# Side-chain swaps in a minibinder designed against RaaS

A tryptophan, set among proline, leucine and methionine side chains on a helix, marked the site addressed on RaaS, an HTH-type transcriptional regulatory protein from Actinomycetota. The binder was a helical miniprotein of 70 residues. Structures and binding effects alike were computed, so they are presumably fair estimates but not measurements.

Target sequence: MRSADLTAHARIREAAIEQFGRHGFGVGLRAIAEAAGVSAALVIHHFGSKEGLRKACDDFVAEEIRSSKAAALKSNDPTTWLAQMAEIESYAPLMAYLVRSMQSGGELAKMLWQKMIDNAEEYLDEGVRAGTVKPSRDPRARARFLAITGGGGFLLYLQMHENPTDLRAALRDYAHDMVLPSLEVYTEGLLADRAMYEAFLAEAQQGEAHVG

Starting binder: MFSEKASPEDRRLYRYLSLQIFAILIKARNGNADDEDVEELRRLFKEMREKLGEDAVDEVYLFIFWIFFF

Backbone model:
Amino acid sequence: MRSADLTAHARIREAAIEQFGRHGFGVGLRAIAEAAGVSAALVIHHFGSKEGLRKACDDFVAEEIRSSKAAALKSNDPTTWLAQMAEIESYAPLMAYLVRSMQSGGELAKMLWQKMIDNAEEYLDEGVRAGTVKPSRDPRARARFLAITGGGGFLLYLQMHENPTDLRAALRDYAHDMVLPSLEVYTEGLLADRAMYEAFLAEAQQGEAHVG
Amino acid sequence: MFSEKASPEDRRLYRYLSLQIFAILIKARNGNADDEDVEELRRLFKEMREKLGEDAVDEVYLFIFWIFFF
């Protein structure tokens, strides 16, 4: 592969992320090619199809988000966090794309949701090992619950927001509104006592009893 | 973003306060924050809000939410 082909491949992918994130998946390959400064034929050469291009965008965005969060979560140097916060505007096209991809349905959206659940289980397990998160009776089920209610909650919030196309404002407002209630519920719990939990737990255990 | 619109003086204060906040939050993530750290965190957010406004605080909240809840 020539060096120019590698550069064109990246330019097309980056233009696609921006175009799909801004306008949705109805955007045609000709518009993407124009934005990348290449022919539509070259887009097909590199990615095969619109679906192939979309898969490449999904993989790239998911990895960029993962690696950025991993770097921040591993660092004990607050200047790393400051640098990440200063660059949050450069992530806006990636976030817009991510939201569109997760909302799109179908196999790619299911794969992306599954990756978010896997990520949640991983960082919750790290928290348990560090003593900052309580152990779970079912770590996978807890991770799925938190990822779907948190991520799903944001997607609904975005759809109800006065400016649904302004992802940055929606995220800022969501964080402003939700950080304290989330901490309250996750730290203090919601129900006044354990009676309902114990009853359902006992019922589930009776249903699983058997001669094995 | 607040930092892009801020005066040079306000930008320097924003960076300084943000670094102090992040240092405490990293301690908390690592299980090492104590009651004095919590009191200092409260003071730092109060100072940021009073001197730089709600937009500055909201951007820190957005970043923290992004790291820990997304």

The binder's first and third helices met around that tryptophan, target W81. Each mutant was built from and compared with the parent sequence, meaning the best design up to that point. All swaps were in the binder.

## W66F and F68Y

Late in the third helix, W66 lay against target I65 and M95, with a backbone hydrogen bond to K69, while F68 touched target L73 and W81. Predicted binding was stronger with W66F and F68Y, and both were carried forward. F66 kept the hydrogen bond and packed against target I65 and K69, and Y68 retained target L73. The smaller ring at 66 may have fitted better, but neither swap was tested alone.

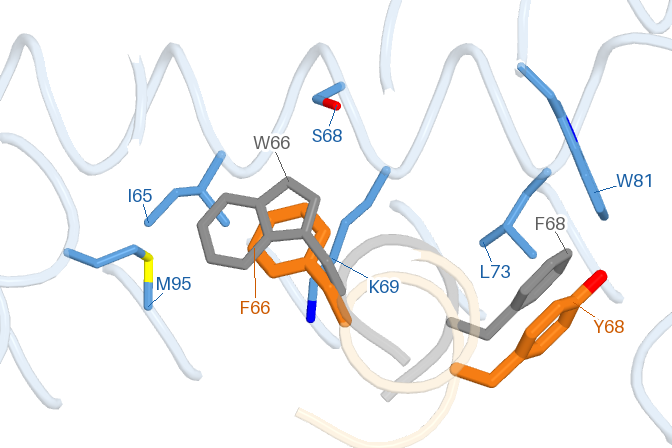
W66F and F68Y near target I65, K69, L73, W81 and M95, with old side chains in gray, new ones in orange and target residues in blue. The close-ups each come from a single predicted structure, whose polar contacts are dashed; a bond that most other predictions lack is treated as absent in the text.

## N30L and Y68W

N30, on the first helix, hydrogen-bonded to target N76, and Y68 rested on target L73. Swapping them for leucine and tryptophan made predicted binding much weaker. Both new residues kept the same neighbors, but L30 could only pack against its partner. The lost hydrogen bond or the larger ring could have been responsible.

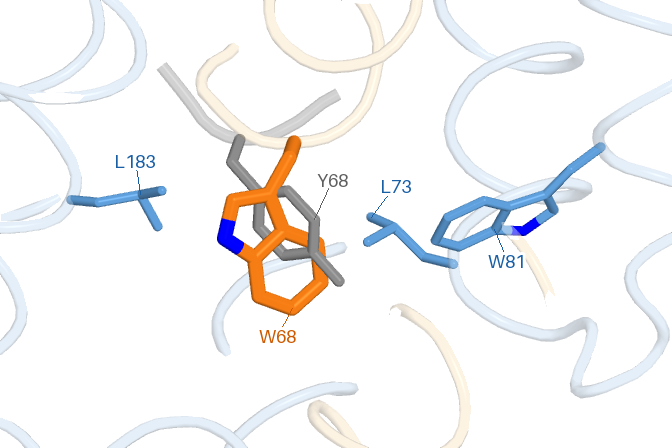
Y68W beside target L73, W81 and L183.

## R29Y

From the first helix, R29 hydrogen-bonded to target N76 and to the backbone of A72, L73 and S75. The tyrosine mutant was predicted to bind far more weakly. Y29 still bonded to the backbone of target L73 but lost the other hydrogen bonds. A long, rigid phenol probably matched the carbonyls at this helix end less well than a flexible, donor-rich arginine.

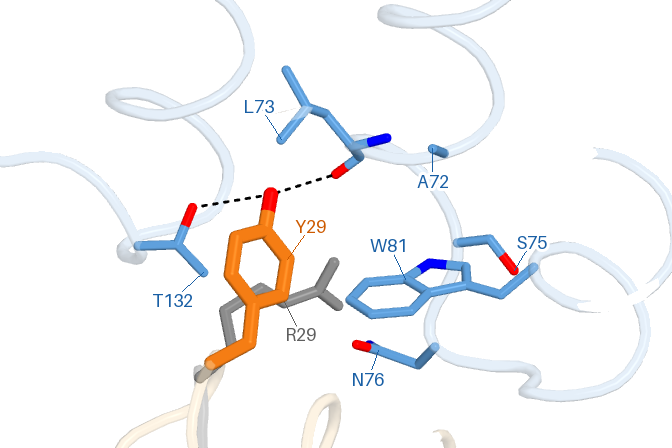
R29Y among target A72, L73, S75, N76 and T132.

## R29H and F70M

Histidine replaced R29, with its hydrogen-bond network, and methionine replaced the terminal F70, which touched target M95, F154 and L171. Predicted binding was essentially unchanged, and the parent sequence was retained. H29 bonded to the backbone of target S75 and lay against L73, W81 and T132, while M70 kept the old contacts and added target Y174. Either both swaps were tolerated or one offset the other.

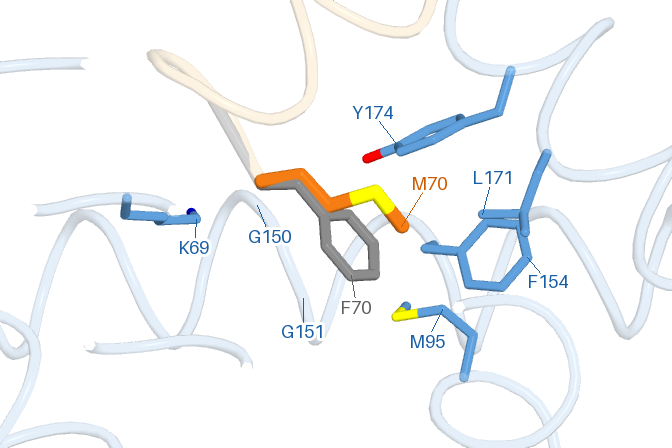
F70M with target K69, M95, F154, L171 and Y174.

## F63Y and F65W

In the third helix, F63 contacted target W81, Q84, M85 and I88, and F65 faced target Y174, A175, M178 and V179. Tyrosine and tryptophan at these positions strengthened predicted binding, giving a new parent sequence. Y63 added a hydrogen bond to target Q84, and W65 settled against target L171 and Y174. The broader indole may have covered this hydrophobic patch better, although this mutant alone could not separate the swaps.

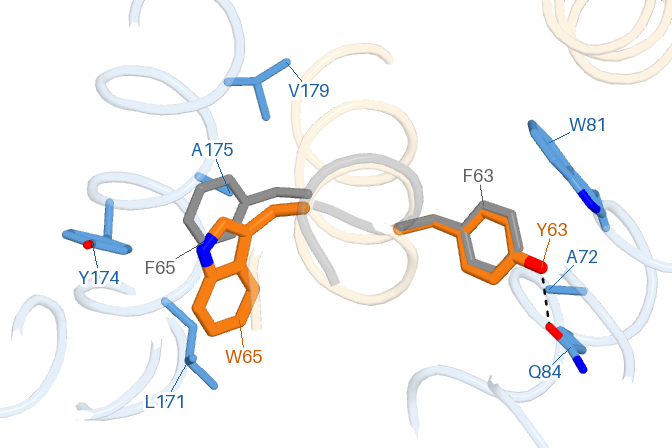
F63Y and F65W with target W81, Q84, L171, Y174 and A175.

## I26R and R29K

I26, in the first helix, sat against target N76, P78 and W81, a turn away from R29 and its bonds to target A72, S75 and N76. With I26R and R29K, predicted binding became far weaker. The mutant could not be placed reliably, leaving no contacts to interpret. A charge beside the target's proline and tryptophan was plausibly costly, and lysine also offered fewer hydrogen-bonding options than arginine.

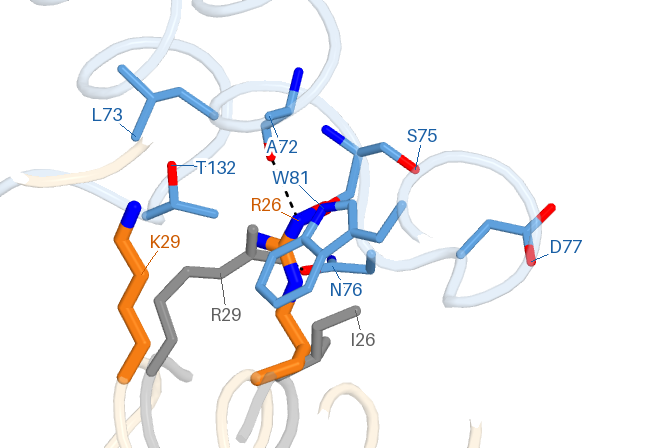
I26R and R29K near target A72, S75, N76 and W81.

## I64V

This swap trimmed one carbon from I64, a third-helix residue leaning on target W81. Weaker binding was predicted. V64 no longer reached the tryptophan and only grazed target V179, suggesting that the length of isoleucine mattered.

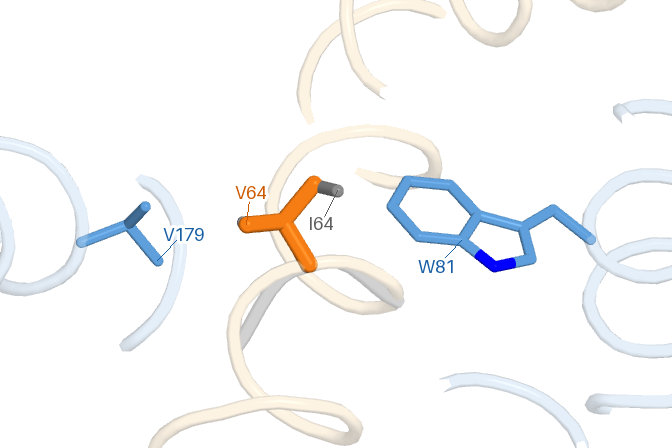
I64V with target W81 and V179.

## Y63F

Y63 lay on target W81, Q84 and M85 and hydrogen-bonded to Q84. Restoring phenylalanine made little difference to predicted binding, so tyrosine stayed in the parent sequence. F63 lost the bond, kept the packing and reached target I88. The hydroxyl thus seemed dispensable, pointing to F65W as the main source of the earlier gain.

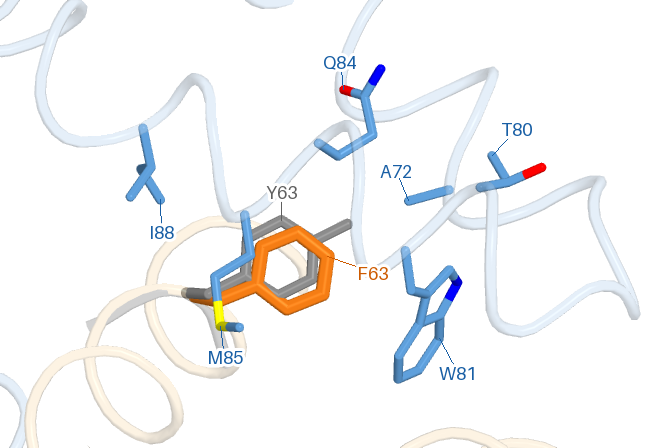
Y63F against target W81, Q84, M85 and I88.

## S18E and L62K

S18, in the first helix, only brushed target L82 and M85, whereas L62, in the third, nestled among target I88, L171 and A175. Introducing glutamate and lysine greatly weakened predicted binding. No dependable arrangement of the complex emerged. Both swaps put charge near nonpolar surface, where shedding water would probably go uncompensated.

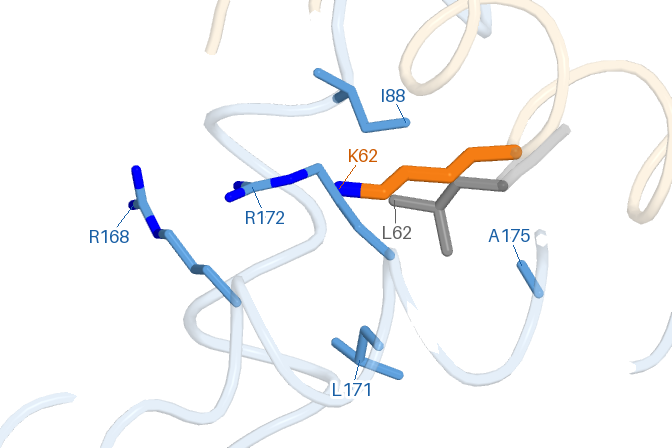
L62K, with the mutant laid onto the parent's pose, near target I88, L171, R172 and A175.

## Y68T and F69V

Y68 touched target L73 and W81, and its neighbor F69 lay across target S182, L183 and Y186. The mutant bearing threonine and valine had weaker predicted binding. T68 made only a glancing contact with target Y123, and V69 found no consistent partner. Lost aromatic surface was a likely cause, perhaps compounded by the lower helix preference of β-branched residues.

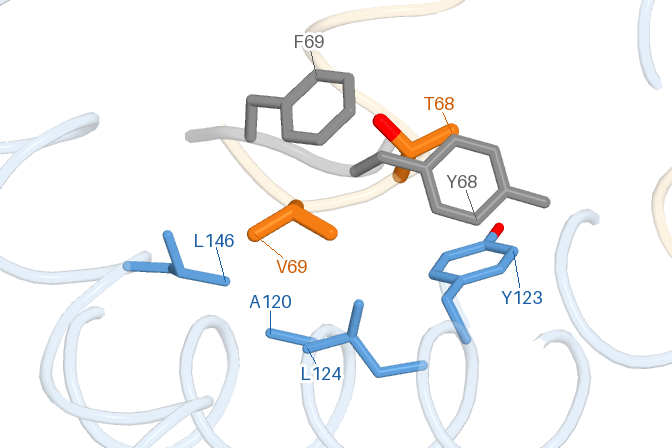
Y68T and F69V, with the parent binder laid onto the new pose, near target A120, Y123, L124 and L146.

## L19R and F66R

Arginine replaced both L19, which covered target P78, T79 and L82 from the first helix, and F66, which contacted target I65, S68 and K69. The prediction was for much weaker binding. R19 scarcely engaged the old partners, while R66 hydrogen-bonded to target S68 and touched Y91 but left I65 and K69. The new polar bond apparently could not repay the lost hydrophobic packing.

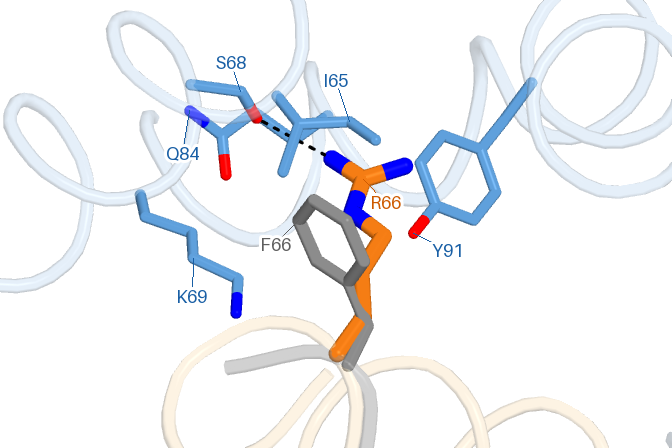
F66R among target I65, S68, K69 and Y91.

## I26R and F69N

I26 adjoined target N76, P78 and W81, and F69 met target S182, L183 and Y186. Predicted binding was far weaker once they became arginine and asparagine. The binder's position was too uncertain to assign contacts. Both mutants containing I26R fared poorly, which cast suspicion on that swap without isolating it.

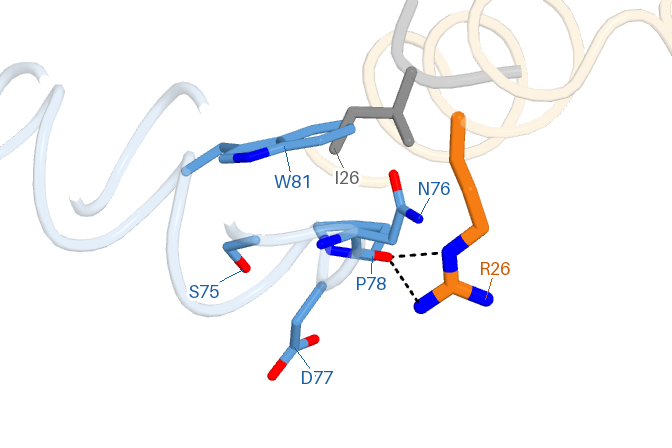
I26R beside target N76, P78 and W81.

## F22Q and Y63F

F22, in the first helix, spanned target P78, W81, L82 and M85, and Y63 hydrogen-bonded to target Q84. Together, F22Q and Y63F sharply weakened predicted binding. Q22 retained only target P78 and W81, while F63 kept its ring contacts. Because Y63F alone had been neutral, the likely cause was the smaller, polar side chain at 22.

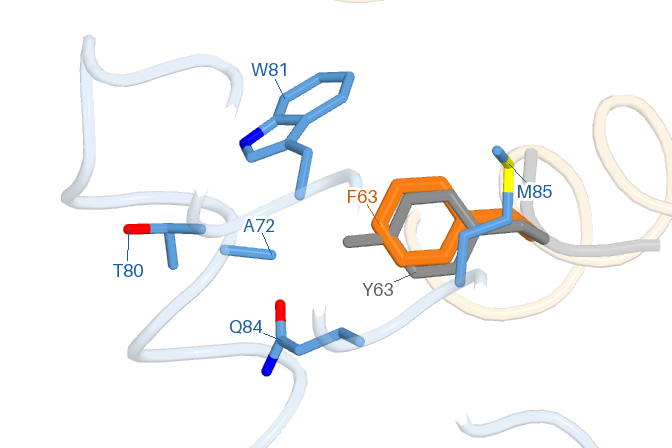
Y63F near target W81, Q84 and M85.

## E4Y and F22I

Tyrosine replaced E4, a loop residue close to the like charge of target E89, and isoleucine replaced F22 on the patch around target W81. Binding was predicted to be much weaker, and no trustworthy pose was obtained. Any relief of repulsion may have been outweighed by loss of the ring at 22, consistent with F22Q, though harm from E4Y was not excluded.

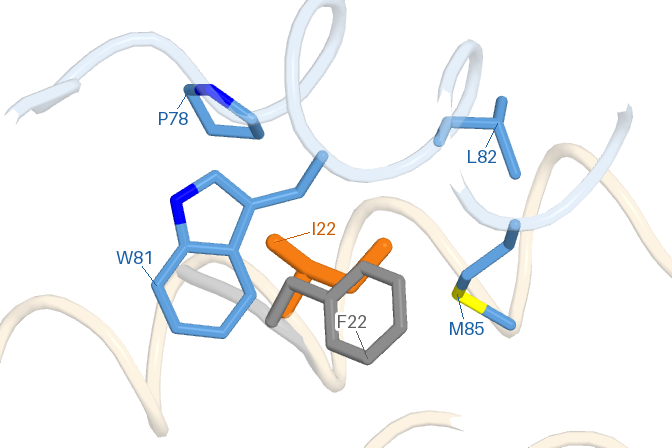
F22I with target P78, W81, L82 and M85.

## E59Y

E59, in the third helix, made only marginal contact with target M85 and I88. Tyrosine gave stronger predicted binding and entered the parent sequence. Y59 rested on target I88 and hydrogen-bonded to E89, and binder E4 no longer lay near that glutamate. The phenol probably suited this border between nonpolar and acidic surface, offering a ring to one and a hydroxyl to the other.

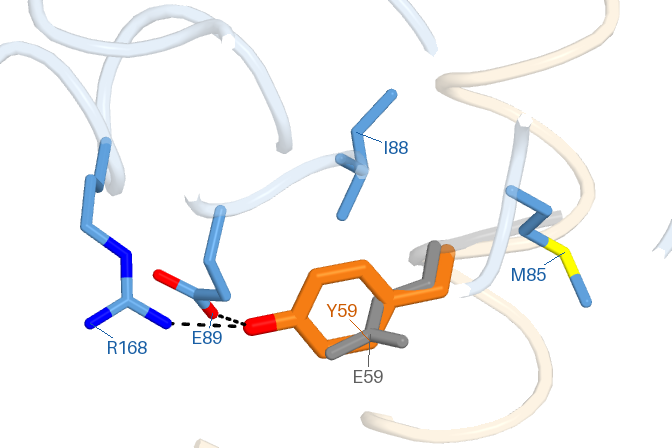
E59Y near target M85, I88, E89 and R168.

## D58S and I67S

In the same helix, D58 skimmed target H176, while I67 packed against target A72, L73 and W81 and made a backbone hydrogen bond to K69. Serine at both positions left predicted binding far weaker. S58 touched target R172, but S67 nearly lost contact, and binder Y59 disengaged from target I88 and E89. Removal of the hydrophobic isoleucine seemed the likelier cause.

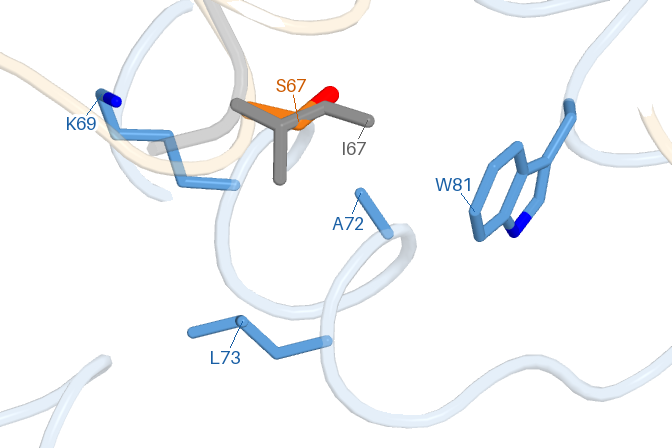
I67S with target K69, A72, L73 and W81.

## D58P and F70I

Proline replaced D58, on the fringe of target H176, and isoleucine replaced F70, which now lay against target I65, M95 and L98. Much weaker predicted binding followed. P58 touched target R172 and H176, and I70 kept the backbone bond to target K69 but exchanged its packing partners for Y174. Proline may have strained the helix, or the branched isoleucine may have fitted poorly where phenylalanine had sat.

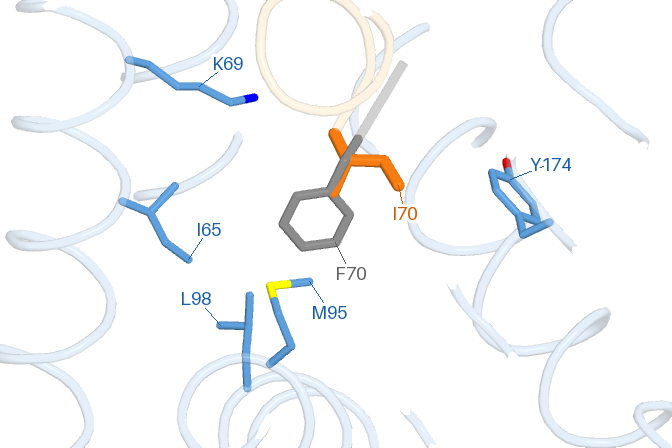
F70I among target I65, K69, M95, L98 and Y174.

## The resulting binder

The best design was the E59Y mutant, which also carried F63Y, F65W, W66F and F68Y. Its interface was modelled with confidence, and its predicted binding was far stronger than that of the starting binder.

Final binder: MFSEKASPEDRRLYRYLSLQIFAILIKARNGNADDEDVEELRRLFKEMREKLGEDAVDYVYLYIWFIYFF

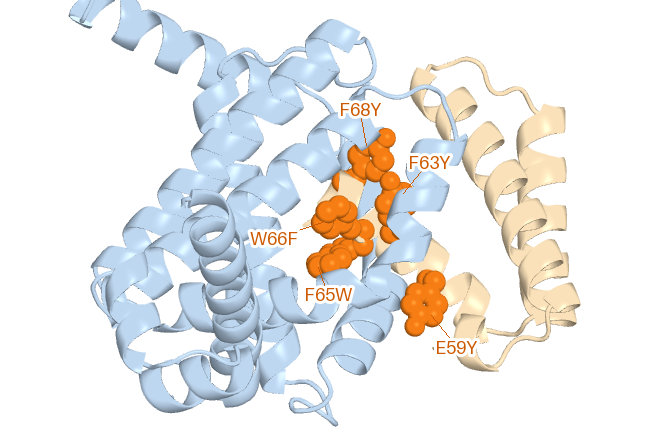
The final complex, with the target in pale blue, the binder in pale orange and side chains that differ from the start as orange spheres.

## What the predictions favored

The predictions favored a broad hydrophobic face around target W81. On the binder's first helix, this meant an aromatic ring at 22, flanked by aliphatic residues at 19 and 26. Position 29 supplied hydrogen bonds to the target backbone, a role that suited arginine, with histidine tolerated in the company of F70M.

On the third helix, the preferred residues were leucine at 62, isoleucine at 64 and 67, and aromatics nearby: phenylalanine or tyrosine at 63, tryptophan at 65, tyrosine at 68, and phenylalanine at 66, 69 and the terminal position 70. Tyrosine at 59 extended the interface to target I88 and E89.

The clearest things to avoid were glutamine at 22, tyrosine at 29 and shortening of I64. Evidence from paired swaps, and therefore less certain, also argued against charge at 19, 26, 62 or 66 and against small or polar replacements for the bulky residues at 67 to 69.